Side-chain swaps in a nanobody against ribonuclease P protein component 4

Target sequence: MKTRVSKAKPRWQQETAKERINILFSSAEREFRQRPDRSRRYMELASRIAMRYNMRLPQNLKRRFCKECYMYLVPGASCRVRLIGGSKIMTCSSCGHVTRYVIGRGDK

Starting nanobody: EVQLVESGGGVVQPGGSLRLSCAASGSSFRVLLQAWYRQAPGKQRELVALIYGLGLTNSADSVKGRFTISRVNAKDTVYLQMNSLRPEDTALYYCYMYGSVSGRYRYYWGQGTLVTVSS

Predicted complex (target, then binder):
């Protein structure tokens, strides 16, 4: 049997989850230079929190980590970025997952 | 059950070179990150250089241009080429690996290999 939460969580739970997610992203950025493996763990945790509370991460946060291996993405370090036509192509340097973004729609 | 064994440390004069090796043994694994760290007496362990699973590398500012991390295609051996060595590079150098082993993410440290740069 599949059980789904079909109704929105209470506002206070959603606000607490948002705060925890923001802290994890800040921690990931802070620790990336010395411990990119820890930054990866923070991104995995943030994703699990979002799924648990049926929250969608904003596009600017979704772009900051690899959807396959959760590596925190920093261009020139943990990912490569190419601009081809009207698209931004991001490749995770750890696992090779490729993500394509159309420039001008949700792109920052 | 992955073991990391460093080798290649030793005593060298300032300006000299050394090549450290880190061999991984045990179960097959999928590498997400490999790195060299070092710890000098009285200091905290610090990142020296890293290589991501697909081969992109980065180095600490203090060693940029002098140290190069590399890997054999099989991902079983990682190297640190150290050129233009200085007395402040004296430290115990550790190999580090983060990866997937039997479907679980794990990290491993080597025992360390000593590098001494004596003036």
């Amino acid at each position: 049997m599949k059980t789904r939460v079909s109704k929105a969580k209470p506002r206070w739970q959603q606000e607490t989850a948002k705060e925890r997610i923001n802290i994890l992203f800040s921690s990931a950025e802070r620790e990336f230079r010395q411990r990119p493996d820890r930054s990866r763990r923070y991104m995995e945790l943030a994703s699990r929190i979002a799924m648990r509370y049926n929250m969608r991460l904003p596009q600017n946060l979704k772009r900051r980590f690899c959807k396959e291996c959760y590596m925190y993405l920093v261009p020139g370090a943990s990912c490569r970025v190419r601009l081809i036509g009207g698209s931004k192509i991001m490749t995770c340097s750890s696992c090779g997952h490729v993500t394509r973004y159309v420039i001008g729609r949700g792109d920052k | 059950e992955v073991q990391l064994v460093e080798s290649g440390g030793g005593v060298v004069q300032p300006g000299g070179s050394l090549r450290l090796s880190c061999a991984a043994s045990g179960s097959s694994f999928r590498v997400l990150l490999q790195a060299w760290y070092r710890q000098a007496p009285g200091k905290q362990r610090e990142l020296v250089a890293l290589i991501y699973g697909l081969g992109l590398t980065n180095s600490a500012d203090s060693v940029k241009g002098r140290f190069t991390i590399s890997r054999v295609n099989a991902k079983d051996t990682v190297y640190l080429q150290m050129n233009s060595l200085r007395p402040e590079d004296t430290a115990l150098y550790y190999c580090y690996m983060y990866g997937s082993v039997s479907g679980r993410y794990r990290y491993y440290w080597g025992q360390g290999t000593l590098v001494t740069v004596s003036s």

The site combines a helical patch of the target (R33 to R40) with nearby loops and strands around E68 to M71, A77 to R80 and T91 to G96. Numbering runs sequentially along each chain, with no antibody scheme. All structures and binding outcomes here are computational estimates, and none has been measured.

At the start, binder framework residues Y37, L47 and D61 and CDR3 residues Y96 and Y98 meet the helical patch. Binder L32 in CDR1 lies on target S94 and C95, while CDR2 covers target A77, S78 and S93. Every swap is in the binder, and each mutant is compared with the reference, meaning the best design so far.

1. Y98→K appears to impair binding severely in the prediction. The CDR3 tyrosine rests against target R40 and hydrogen-bonds to it, whereas the lysine mutant cannot be placed reliably on the target. Losing the ring and putting a positive charge beside an arginine are both plausible causes.

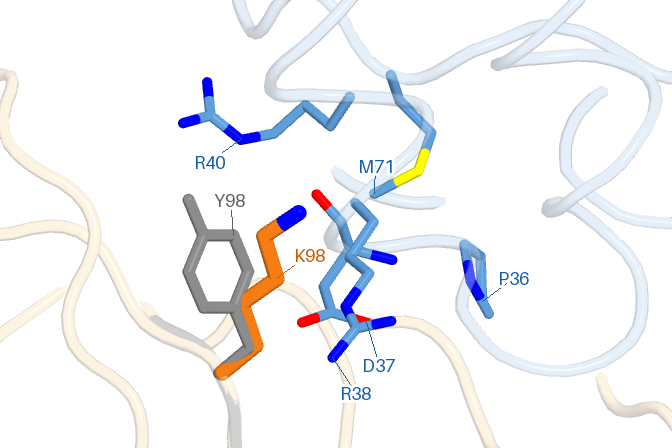
Y98→K laid onto the starting pose near target D37, R40 and M71, with the old side chain gray, the new one orange and target residues blue. Throughout, dashed lines are the polar contacts of just the one model drawn; the discussion ignores those that don't recur across predictions.

2. The predicted effect of L56→I on binding is an improvement. This CDR2 leucine lies against target A77 and S93, while isoleucine only grazes those and G76. Elsewhere, binder L32 gains contact with target C69. The local contacts don't explain the gain, though a β-branched side chain might settle the loop differently. This mutant becomes the reference.

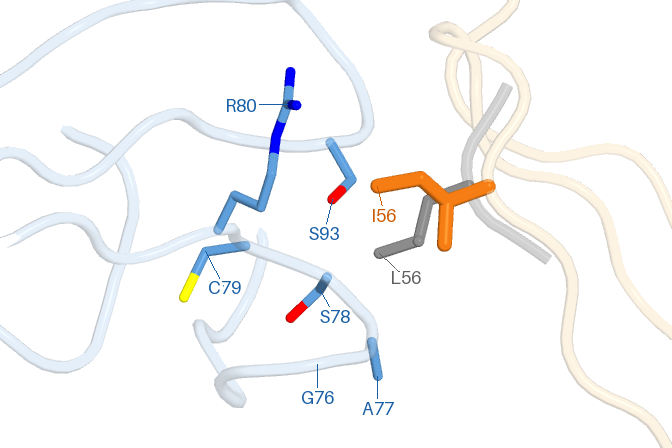
L56→I with target G76, A77, R80 and S93.

3. The L32→Q change is predicted to be neutral for binding. In CDR1, leucine sits against target C69, S94 and C95. Glutamine leans on R40 and M71 instead and hydrogen-bonds to the C69 backbone, while the binder's backbone bond to S94 survives. It looks like an even trade, and L32 stays.

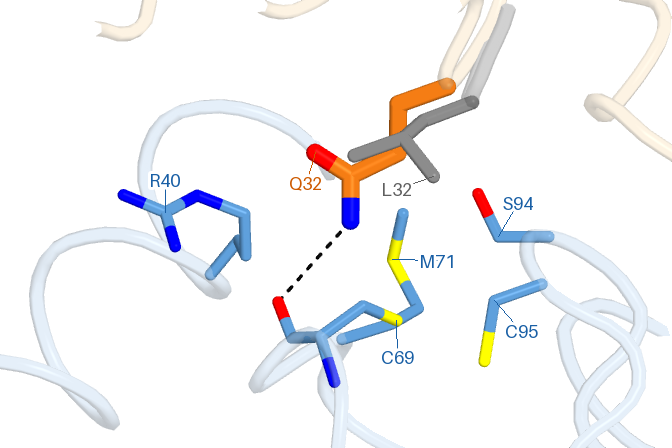
L32→Q with target R40, C69, M71, S94 and C95.

4. With Y98→Q, the modelled binder appears to bind the target about as tightly. Tyrosine in this reference touches target D37 and R40 and hydrogen-bonds to R40, but glutamine keeps only the D37 contact. So neither the ring nor that bond seems essential, which points to charge as the trouble with lysine. The reference is unchanged.

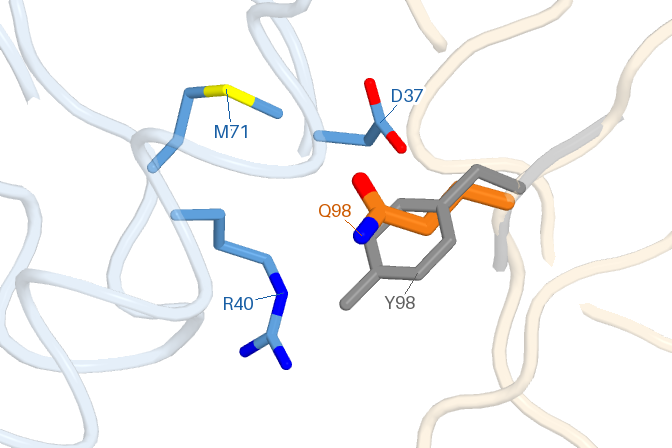
Y98→Q with target D37, R40 and M71.

5. For N58→D, the model expects binding to fall. This CDR2 asparagine only brushes target G76 and A77, and aspartate makes no lasting contact. So small a loss explains little, though a negative charge may be unwelcome beside these uncharged residues. N58 stays.

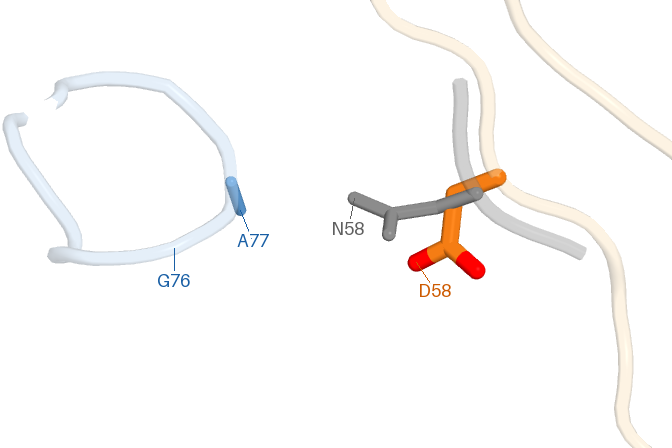
N58→D with target G76 and A77.

6. L54→D appears to weaken predicted binding. In CDR2, leucine lies against target S93 and G96 and makes a backbone-to-backbone hydrogen bond with S93. Aspartate keeps that bond and adds another to S93, but loses G96. The cost of stripping water from a carboxylate may outweigh the new bond, and the swap is dropped.

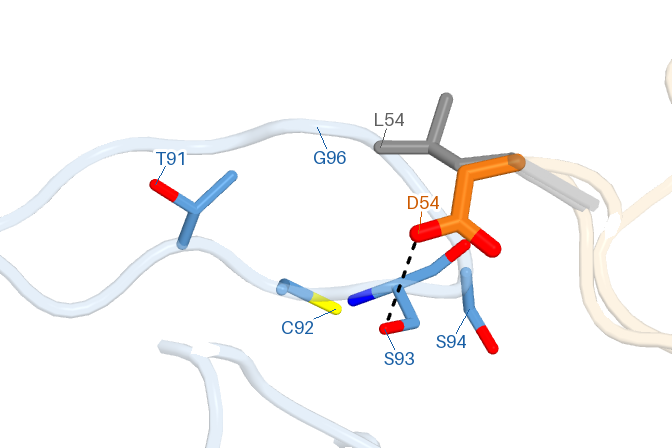
L54→D with target T91, S93 and G96.

7. The predicted effect of Y52→V, judged against the reference, is a large reduction in binding. The CDR2 tyrosine spans target A77, S78 and S93, and with valine no dependable binding pose emerges. Valine is probably too short to bridge these separate stretches of the target. Y52 stays.

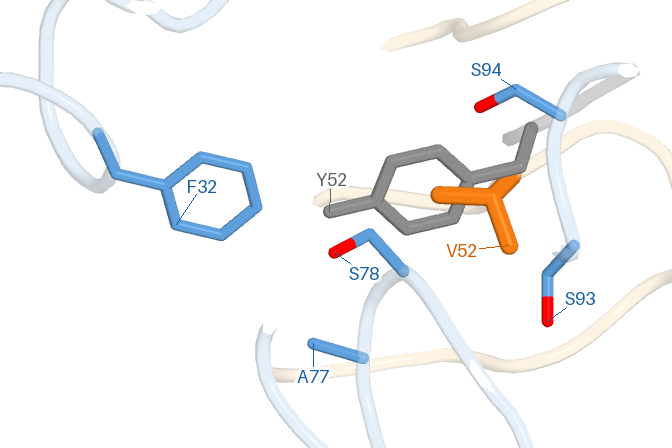
Y52→V with target A77, S78 and S93.

8. Together, L54→H and Y105→F are neutral for predicted binding. Histidine preserves leucine's contacts with target S93 and G96, and also touches C95 and hydrogen-bonds to its backbone. In CDR3, phenylalanine keeps tyrosine's contact with target R40 and adds C69. The extra contacts bring no net gain, and neither swap is kept.

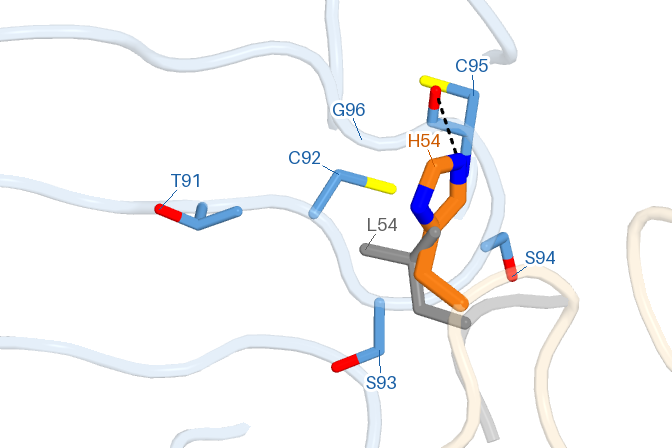
L54→H with target S93, C95 and G96.

9. With Y98→E, the binder is expected to bind much less tightly. Glutamate forms a salt bridge with target R40 but gives up tyrosine's contact with D37. The surroundings shift too: binder Y37 loses its hydrogen bond to the target Q34 backbone, and binder L33 leaves target P36. With target D37 and R40 both close, a charge of either sign may meet a like charge here. The swap is dropped.

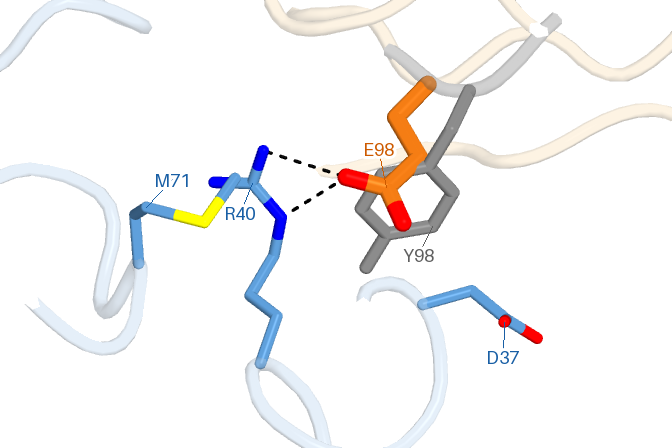
Y98→E with target D37, R40 and M71.

10. For L50→D, the model expects weaker binding. Leucine at the start of CDR2 rests on target P36, which aspartate hardly reaches. Binder L32 also loses target C69 and binder L47 loses a hydrogen bond to target Q34, although a little contact is gained elsewhere. A proline ring offers a carboxylate no partner, so a nonpolar neighbor probably suits it better. L50 stays.

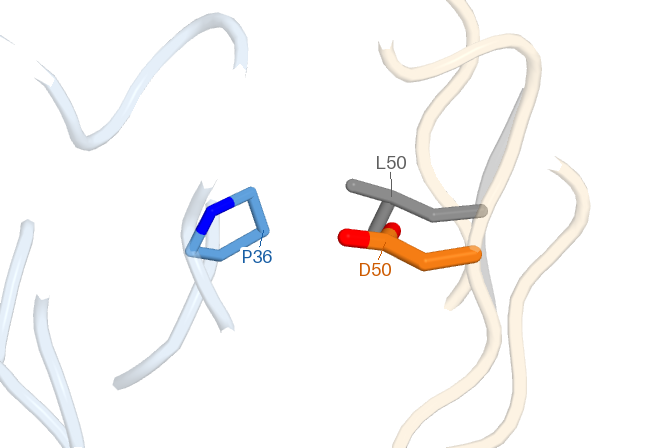
L50→D with target P36.

11. L54→N with Y98→R appears to impair predicted binding badly. Asparagine keeps the backbone bond to target S93 and adds a hydrogen bond there, but loses G96. Arginine replaces tyrosine's hydrogen bond to target R40 with a close approach of like charges. That repulsion would fit the lysine result, but this mutant cannot separate the two swaps. Both are dropped.

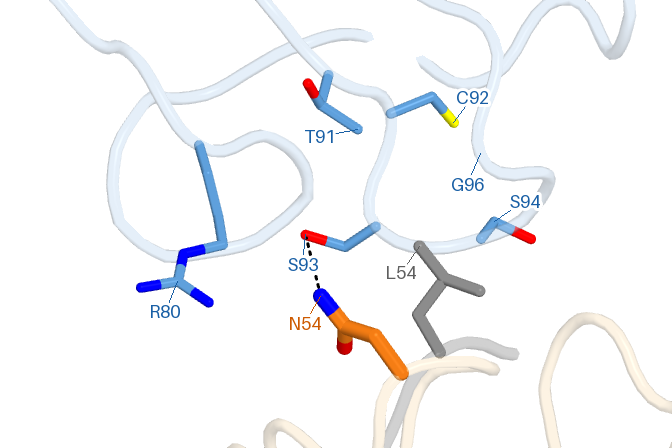
L54→N with target T91, S93 and G96.

12. The computed effect of Y96→R on binding is a large reduction. This CDR3 tyrosine lies against target D37 and hydrogen-bonds to it, and arginine replaces that with a salt bridge. An exposed ion pair may be a poor substitute for a fitted ring, particularly with target R35 nearby. Y96 stays.

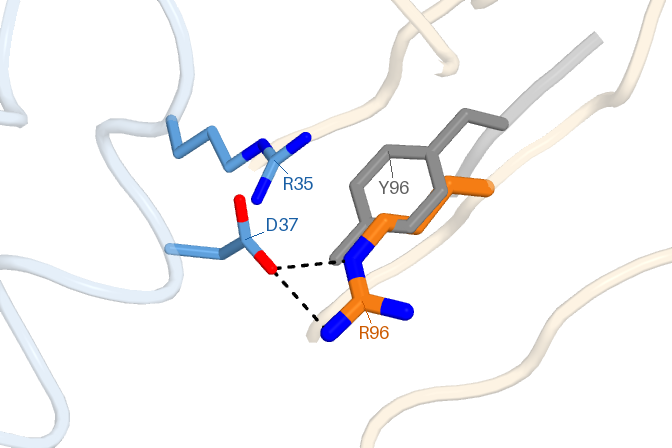
Y96→R with target R35 and D37.

13. The G53→A change is predicted to help binding. The CDR2 glycine makes a backbone-to-backbone hydrogen bond with target S93, whereas alanine lacks that bond in this model and nestles against S94. The methyl group may fill a small gap or stiffen the loop. This mutant becomes the reference, carrying L56→I with it.

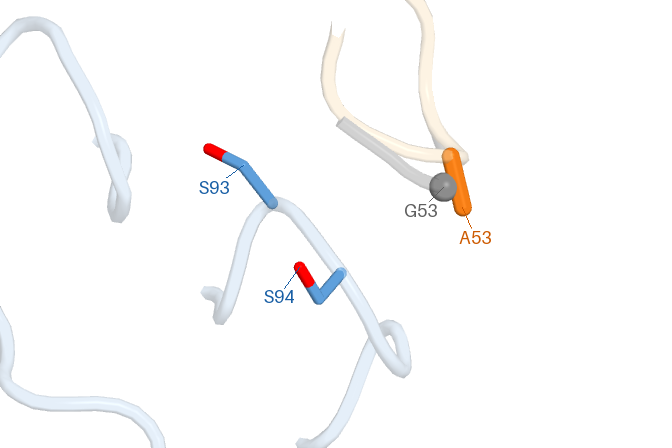
G53→A with target S93 and S94.

14. With L33→D and L54→I, the modelled binder appears to bind far less tightly. In CDR1, aspartate abandons leucine's contact with target P36 and hydrogen-bonds to S94, while binder L32 loses its hold on S94 and binder L50 leaves P36. Isoleucine at 54 keeps the same S93 contacts as leucine. Aspartate is the likelier culprit, though it isn't tested alone. Neither swap is kept.

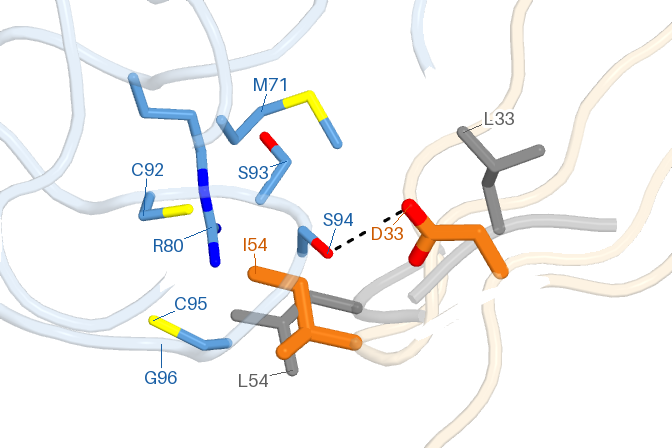
L33→D and L54→I with target M71, S93 and S94.

15. For L33→M, the model expects binding to hold. Methionine rests on target P36 just as leucine does, which suggests that another nonpolar side chain of similar size can do this job. With nothing gained, L33 stays.

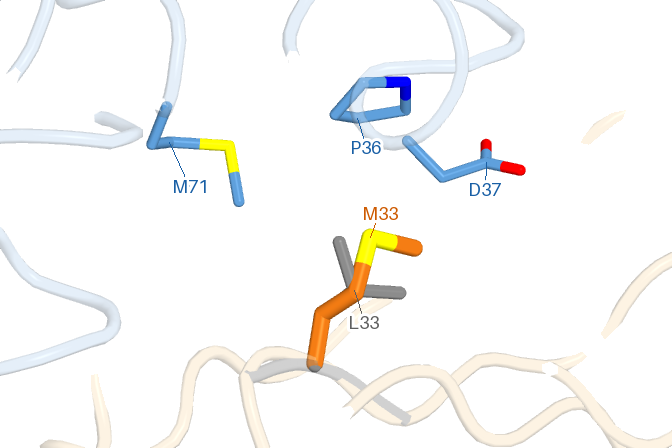
L33→M with target P36, D37 and M71.

16. Y98→F with Y107→D appears to improve predicted binding. Phenylalanine loses tyrosine's hydrogen bond to target R40 and its contact with D37, but stays against R40 and reaches C69 and M71. Binder L33 also moves from target P36 to M71, and binder Y37 comes to rest on P36. Position 107 in CDR3 has no lasting target contact before or after. A better nonpolar fit is a reasonable inference, but neither swap is isolated. Both enter the new reference.

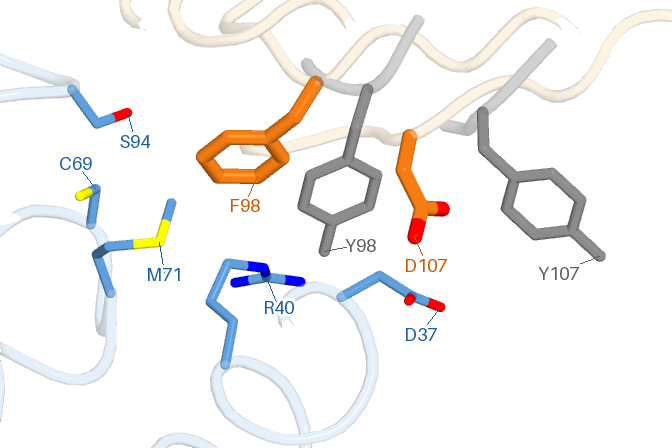
Y98→F and Y107→D with target D37, R40, C69 and M71.

17. The predicted effect of L54→N with S102→R is neutral. Asparagine retains leucine's S93 contacts and adds a hydrogen bond to that target residue, and binder A53 gains a backbone bond to it. Neither serine nor arginine at CDR3 position 102 engages the target steadily. Asparagine seems tolerable, which casts more suspicion on Y98→R in mutant 11. The reference stands.

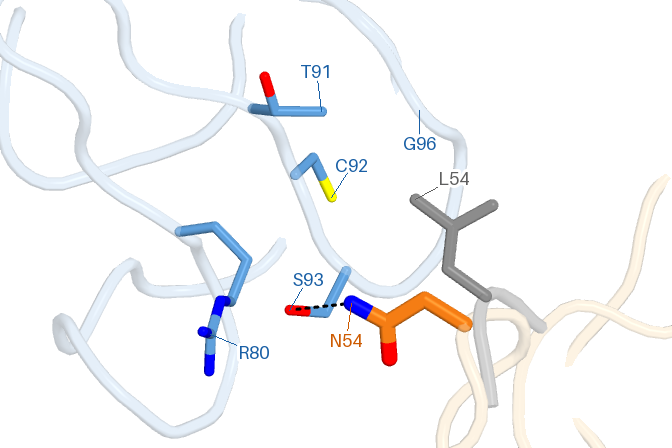
L54→N with target T91, S93 and G96.

18. The Q34→M change, at the binder's own position 34 in CDR1, leaves predicted binding about the same. Neither side chain has a stable contact with the target. Binder L32 loses its backbone hydrogen bond to target S94, apparently at little cost. The swap is not kept.

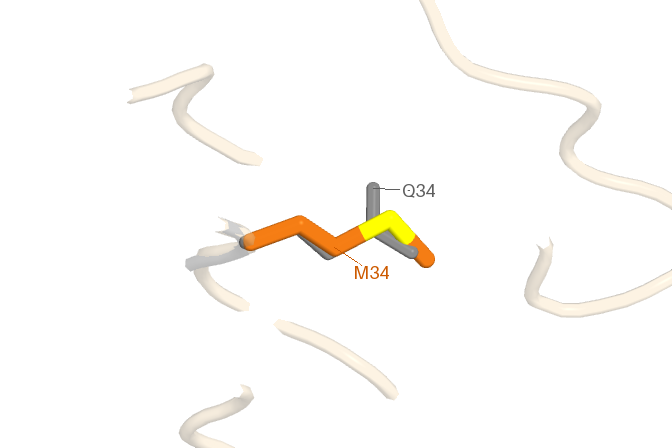
Q34→M, with no target residue close enough to be drawn.

19. With I56→R and Y105→D, the binder is predicted to bind much less tightly. In the reference, I56 now lies against target R80 and Y105 against E68 and C69, but the mutant has no trustworthy pose. Each swap would put a like charge beside a charged target residue, so either or both could be responsible. Both are dropped.

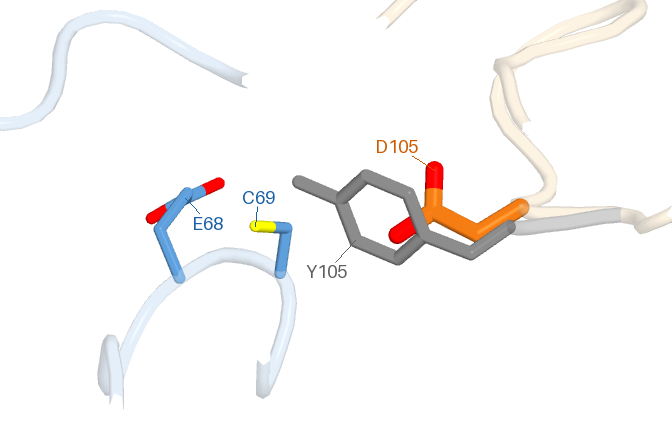
Y105→D laid onto the reference pose with target E68 and C69.

The best design overall is mutant 16, carrying G53→A, L56→I, Y98→F and Y107→D. It is predicted to bind far better than the start, with a confidently modelled interface.

Final nanobody: EVQLVESGGGVVQPGGSLRLSCAASGSSFRVLLQAWYRQAPGKQRELVALIYALGITNSADSVKGRFTISRVNAKDTVYLQMNSLRPEDTALYYCYMFGSVSGRYRDYWGQGTLVTVSS

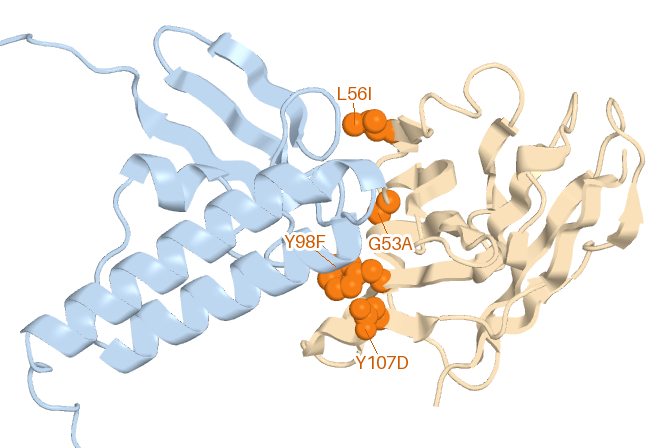
The final complex, with the target pale blue, the binder pale orange and the side chains that differ from the start as orange spheres.

The predictions favor covering this target with uncharged, mostly aromatic or aliphatic side chains, even where its surface is charged. The clearest preferences are for binder Y52 across target A77, S78, S93 and S94, and binder Y96 against target D37. Position 98 needs to be uncharged, and phenylalanine there meets target R40, C69 and M71 in the best design. Binder Y37, L47 and W109 complete the cover of the helical patch, and Y105 lies on target E68 and C69, though their individual contributions are untested.

In CDR2, the predictions favor leucine over aspartate at 50, alanine at 53 and isoleucine at 56. Position 54 bonds to target S93 through its backbone and seems to accept several uncharged side chains. In CDR1, leucine or glutamine serves at 32, and leucine or methionine at 33.

They argue against shrinking Y52, against aspartate at 50, 54 or 58, and against new charges at 96 or 98, even ones that form salt bridges. Charges at 33, 56 and 105 are also suspect, though tested only in pairs. The new charges that are tolerated, at 102 and 107, have no steady contact with the target.